Substitutions in a minibinder against a cyanobacterial SH3 domain-containing protein

The target is an SH3 domain-containing protein from Cyanobacteriota: MLSLPLPAWADTVVPVDRLRTQLQGRTQVPIVLPSKLPEADSLYSNITSNRPDGYEVSFTYTPDCQGTPCTWGYFSAQLGGSVDTDPGSPQDTIEAITLANGIQGYFTNSCGAYCTAQASWLSQGVLYSASVKNGRRETVIALANSALQTARPSASTATLTSRDPGSRINIRDRANLQSPVRHYGLSGDSVRILAQAIGSDQQTWYQVQFTSSGATGWVRGDFVRF

The starting minibinder is: MTLEELLEILKGKLKDEGITYILAGRTLLVHIYIANNPDFEVEIKIAILDGKLYAVIFRSNKYEYKEYSLEELIKLIKELVEEAKKQ

None of these binders has been made or assayed, so every structure and binding effect here is a prediction.

What does A47->L + Y63->R do to the starting binder? Predicted affinity rises, and this mutant becomes the parent sequence. Strand residue 47 already touches the target's W9, and the longer leucine reaches P7 too. At binder position 63, arginine keeps tyrosine's packing against the target's R136 and adds hydrogen bonds to the backbone of N134 and G135. Either gain could be responsible.

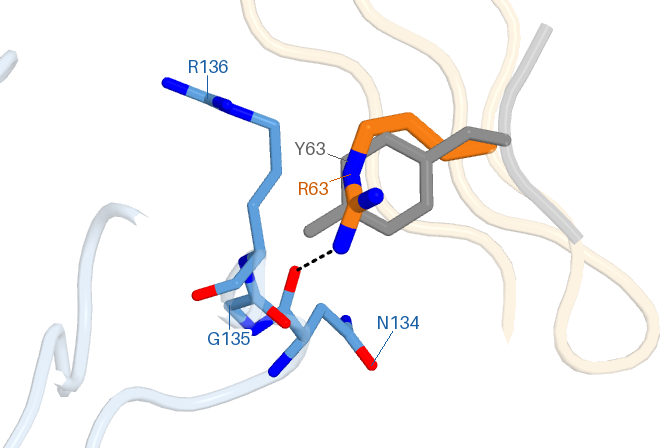
Y63->R beside target N134, G135 and R136, with the old side chain gray, the new one orange and the target's residues blue. In every panel, a dashed line is a polar contact in that particular model; only those that persist from model to model count as bonds in the text.

How does the binder take F40->A + F58->Y? Predicted affinity falls, so the parent sequence stays. Binder loop residue F40 only grazes the target's A113, and alanine makes no lasting contact. On a strand, Y58 keeps phenylalanine's contact with target N134 but loses C115. Other contacts with target Y114, L6 and the N134 backbone also go, suggesting a wider loosening.

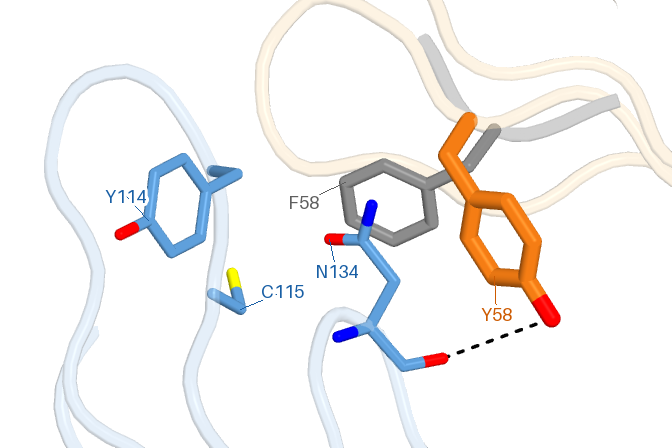
F58->Y with target Y114, C115 and N134.

What about F40->L + E43->K? Predicted affinity falls steeply, and no reliable bound structure emerges. In the parent sequence, strand residue E43 forms a salt bridge with the target's K133 and a hydrogen bond with N134. Lysine would put positive charge against positive charge, a likelier cause than the change at the binder's peripheral F40.

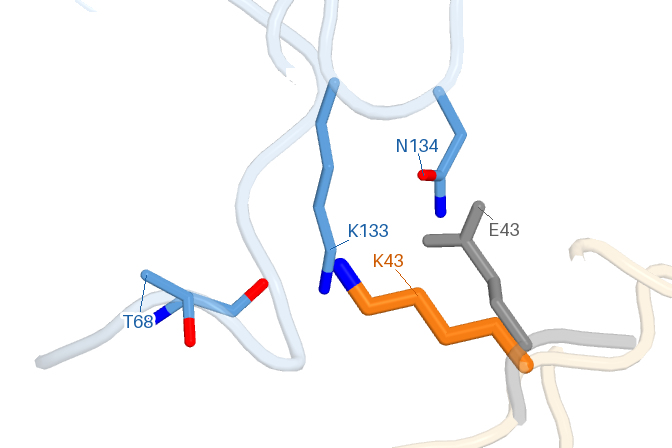
E43->K, overlaid on the parent's pose, near target T68, K133 and N134.

Where does F40->S + V56->I lead? To a fall in predicted affinity. Serine gives up the binder's faint touch on target A113, while strand residue 56 lies against target W9 as either valine or isoleucine. The contacts explain little here, though a buried role for F40 within the binder is conceivable.

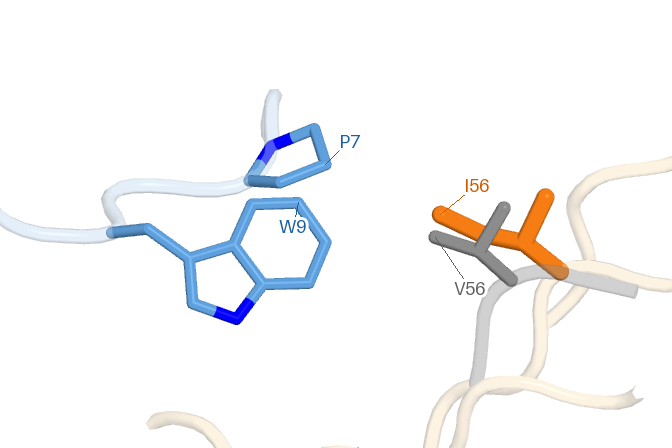
V56->I next to target P7 and W9.

What comes of H31->Y + Y54->F + F58->H + Y65->M? Predicted affinity falls. These binder strand positions mostly keep their target partners: 31 stays on P69, 54 on P7, and 65 on L6 and P7. H58 retains target N134, but both it and the binder's N61 lose C115. With so much changed together, no single substitution can be blamed.

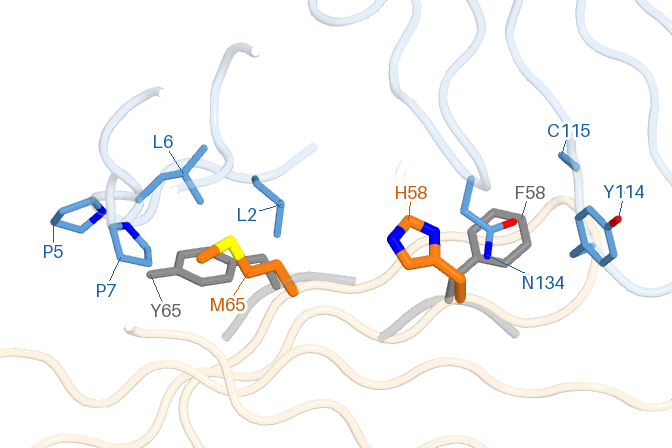
Y65->M and F58->H, with target residues including L6, P7, C115 and N134.

How does D39->I + E43->W fare? The fall in predicted affinity is large, and the complex cannot be modelled with confidence. Binder loop residue D39 only brushes target A113. Tryptophan at 43, however, is bulky and uncharged and cannot replace the salt bridge to the target's K133, which probably matters more.

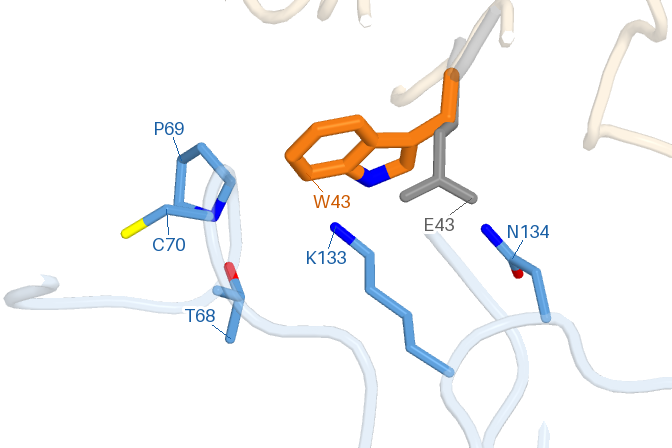
E43->W, overlaid on the parent's pose, among target T68, P69, C70, K133 and N134.

What happens with L29->K + F58->V? Predicted affinity drops sharply. Like leucine, the lysine at binder strand position 29 lies against the target's Y61, and it adds a hydrogen bond to the P69 backbone. But its charge sits near target K133, and the binder's E43 loses its salt bridge to that residue. V58 keeps target N134 without C115. Repulsion plausibly outweighs the new hydrogen bond.

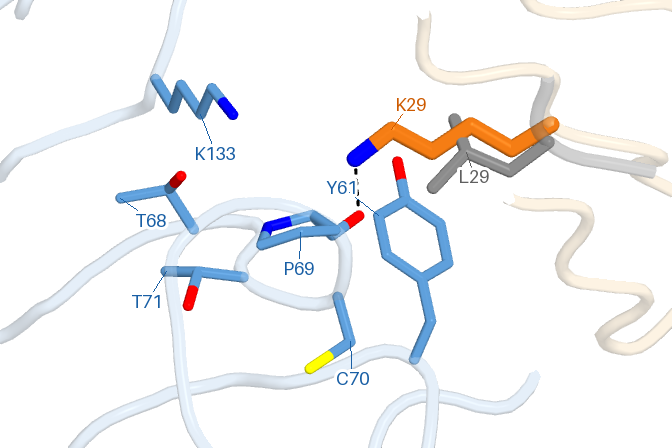
L29->K near target Y61, P69 and K133.

And E43->V + Y65->K? Predicted affinity falls a long way, leaving no dependable pose. Valine can make neither of the binder's polar links to target K133 and N134. Lysine puts a charge where the binder's tyrosine ring covers the nonpolar L6 and P7 of the target. Both changes could hurt.

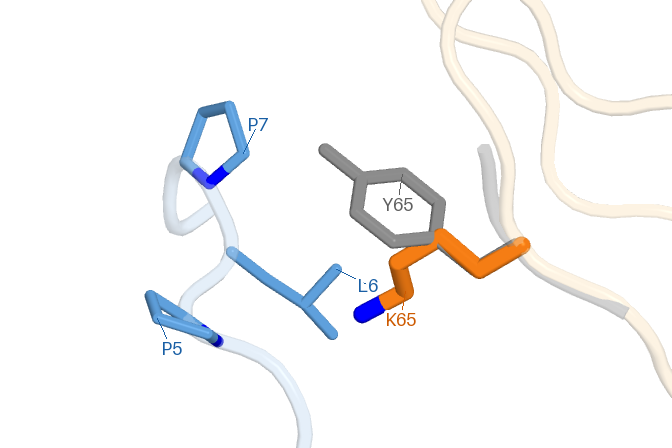
Y65->K, overlaid on the parent's pose, beside target P5, L6 and P7.

What follows from L29->P + E43->D + F58->H + R63->L? Predicted affinity plunges, and the binder's placement is uncertain. Proline tends to disrupt a strand, here one facing target Y61. Aspartate keeps the charge at 43 but may be too short for target K133. Histidine alters the ring against target C115 and N134, and leucine cannot make arginine's hydrogen bonds to the target backbone. These effects cannot be separated.

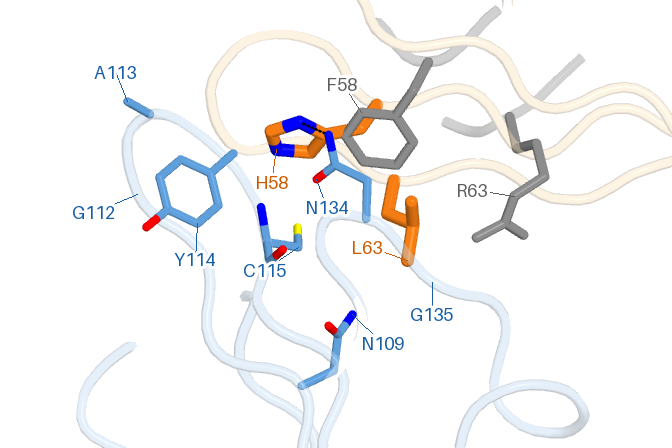
F58->H and R63->L, with target residues including C115, N134 and G135.

What is the effect of I22->E + F58->L? A steep fall in predicted affinity, with no trustworthy pose. I22, on the binder's first strand, rests against the target's C70, where a carboxylate would probably be poorly accommodated. The loss of the binder's ring beside target C115 and N134 comes with it, so the cause remains open.

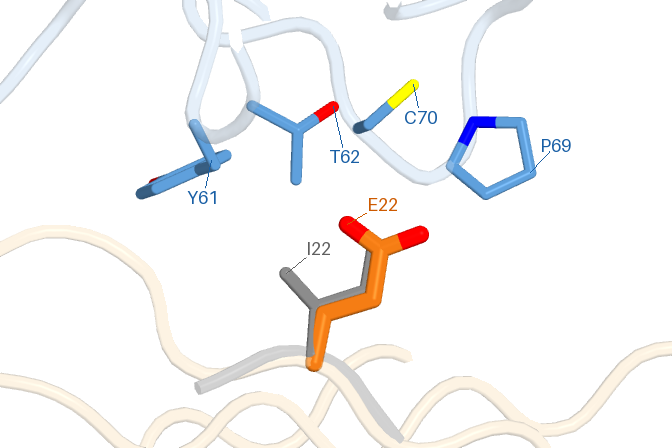
I22->E, overlaid on the parent's pose, near target Y61, T62, P69 and C70.

How about I22->V + D39->E? Predicted affinity falls. The binder's shorter V22 contacts target Y61 instead of C70, while E39 skims target A113 just as aspartate does. The visible difference lies at 22, suggesting that isoleucine's extra carbon helps it reach C70.

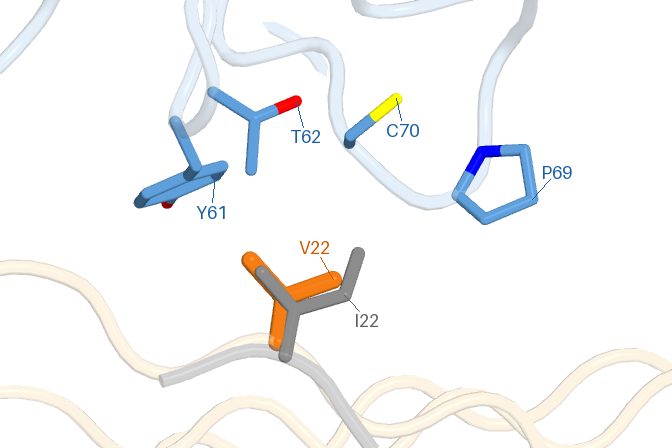
I22->V with target Y61, T62, P69 and C70.

What does T27->R + Y54->E bring? Predicted affinity goes down. Binder strand residue 27 trades its hydrogen bond to the target's W9 for packing on W9 and Y61 and a salt bridge with D41. E54 lets go of target P7, and the binder's V56 and Y65 slip off W9 and L6, respectively. The new salt bridge apparently cannot offset these losses.

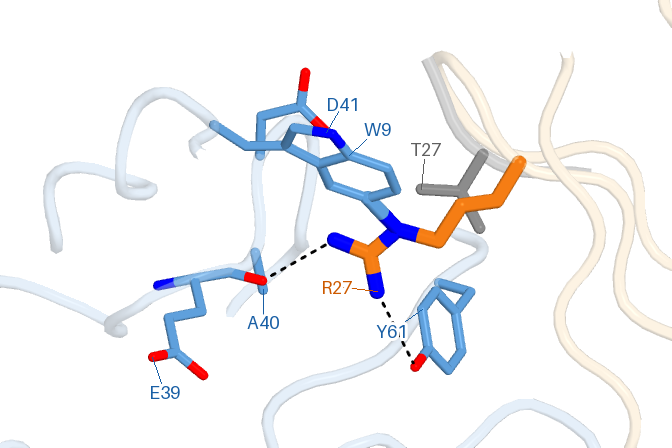
T27->R beside target W9, D41 and Y61.

What becomes of the binder with T27->A + E43->Q? Predicted affinity falls heavily. A27 touches the target's W9 but has no hydroxyl to hydrogen bond with it. Q43 keeps the hydrogen bond to target N134 and loses the salt bridge to K133. Since glutamine is nearly glutamate's shape, this points to the importance of charge, although the alanine may share the blame.

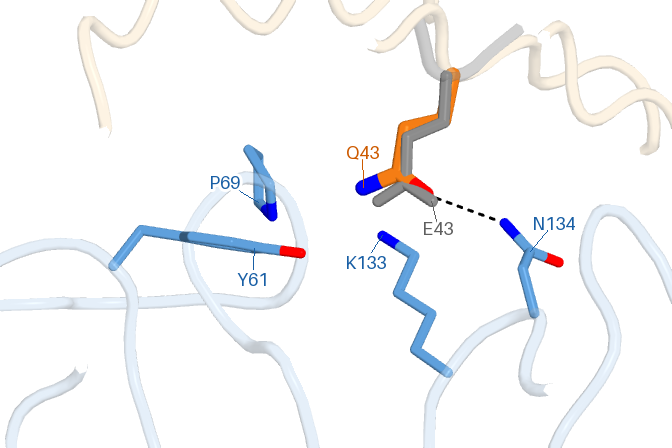
E43->Q with target Y61, P69, K133 and N134.

Which way does L47->F + Y65->L go? Predicted affinity falls. The binder's F47 still contacts target P7 and W9, but L65 moves from target L6 and P7 to L4. Binder residues T27 and V56 lose their hydrogen bond and packing with W9, perhaps because the new ring crowds it. The binder's S60 gains a hydrogen bond to the target's G112 backbone, while its N61 loses C115.

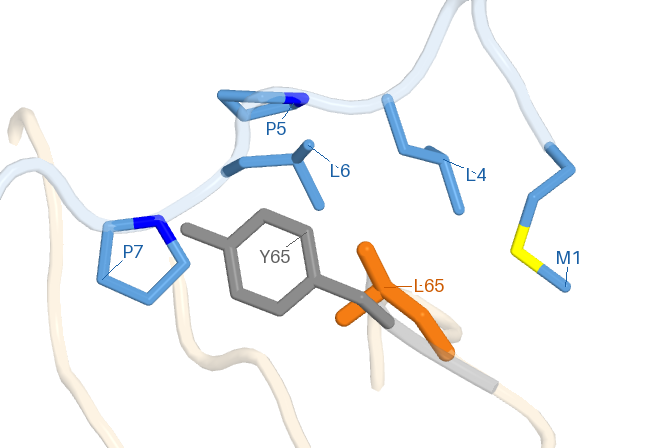
Y65->L near target L4, P5, L6 and P7.

What do we get from L29->I + V56->E + F58->A + S60->P? Predicted affinity rises, making this mutant the parent sequence. Binder I29 stays against target Y61, and E56 exchanges packing on W9 for a salt bridge with R136. A58 keeps target N134, and loop residue P60 lightly touches A113, where serine had no stable contact. The backbones of binder R26 and E41 gain hydrogen bonds to target W9 and A113, respectively.

The salt bridge is an appealing explanation, though no mutant isolates it. Binder positions 58 and 61 both lose target C115 here, so that loss alone is unlikely to explain the earlier falls.

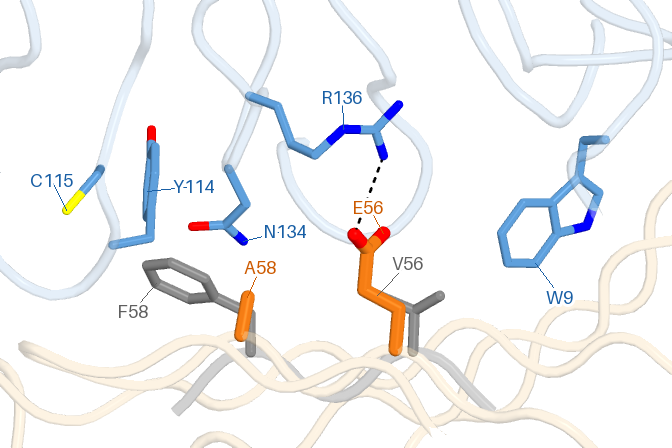
F58->A and V56->E with target W9, Y114, C115, N134 and R136.

What is the result of L49->D + E56->D? Predicted affinity rises, and both substitutions pass into the parent sequence. Binder strand residue 49 still touches target P7, and the shorter D56 keeps the salt bridge to R136. The binder's R26 and T27 gain packing on target D41 and Y61, respectively, while R63 loses its hydrogen bond to G135. A subtle reseating may help, but the contacts give no clear reason.

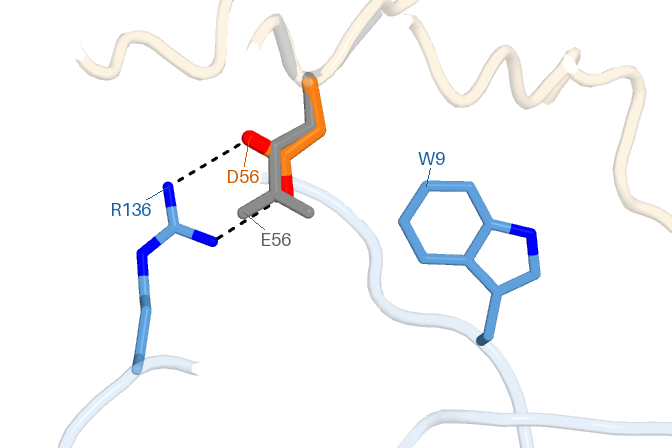
E56->D with target W9 and R136.

And what of T27->S + I29->Y? Predicted affinity falls, and the parent sequence is kept. Binder S27 only grazes target W9 and D41, losing threonine's hydrogen bond and packing, so the methyl group may help hold the hydroxyl in place. Y29 stays on target Y61 and hydrogen bonds to the P69 backbone. However, the binder's A24 leaves Y61, its I22 shifts off P69, and its R26 loses the backbone bond to W9.

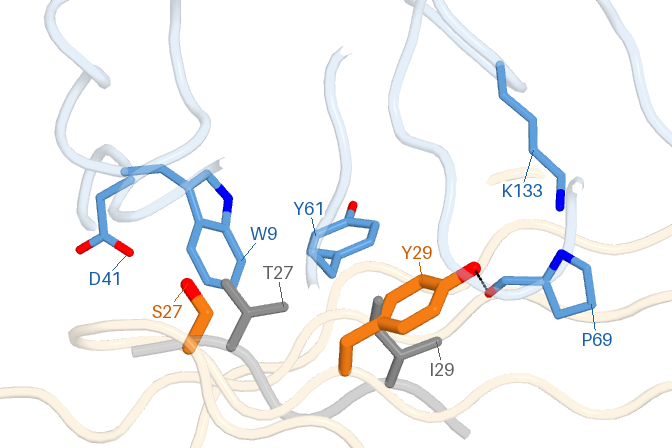
I29->Y and T27->S among target W9, D41, Y61, P69 and K133.

The best design overall is therefore the mutant made by L49->D + E56->D. Relative to the start it carries L29->I + A47->L + L49->D + V56->D + F58->A + S60->P + Y63->R, with a confidently modelled interface and much higher predicted affinity.

Its sequence is: MTLEELLEILKGKLKDEGITYILAGRTLIVHIYIANNPDFEVEIKILIDDGKLYADIARPNKREYKEYSLEELIKLIKELVEEAKKQ

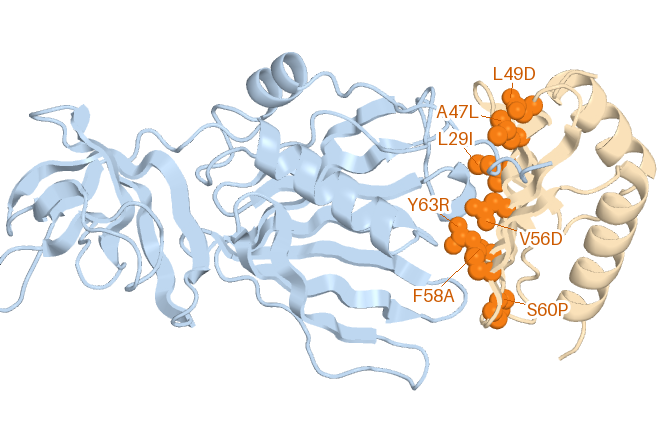
The final complex, with the target pale blue, the binder pale orange and side chains that differ from the start as orange spheres.

So what does this target want from a binder? The predictions favor acidic side chains facing its basic residues: glutamates at binder positions 41 and 43 for K133, and aspartate or glutamate at 56 for R136. Every mutant replacing E43 falls far in predicted affinity, even with aspartate, although each also carries other changes.

Along the target's L6 to W9 stretch, the predictions favor leucine at binder position 47, tyrosines at 54 and 65, and threonine at 27 to hydrogen bond with W9. Against the target's Y61, P69 and C70, they favor isoleucines at binder positions 22 and 29. Beside target N134, arginine at 63 supplies a hydrogen bond to the backbone, and alanine suffices at 58 in the company of the other substitutions.

They disfavor positive charge near target K133, a carboxylate at binder position 22, proline in the strand at 29, and new polar contacts that come at the cost of the hold on W9. Since substitutions always come in groups here, these preferences are inferences from combinations.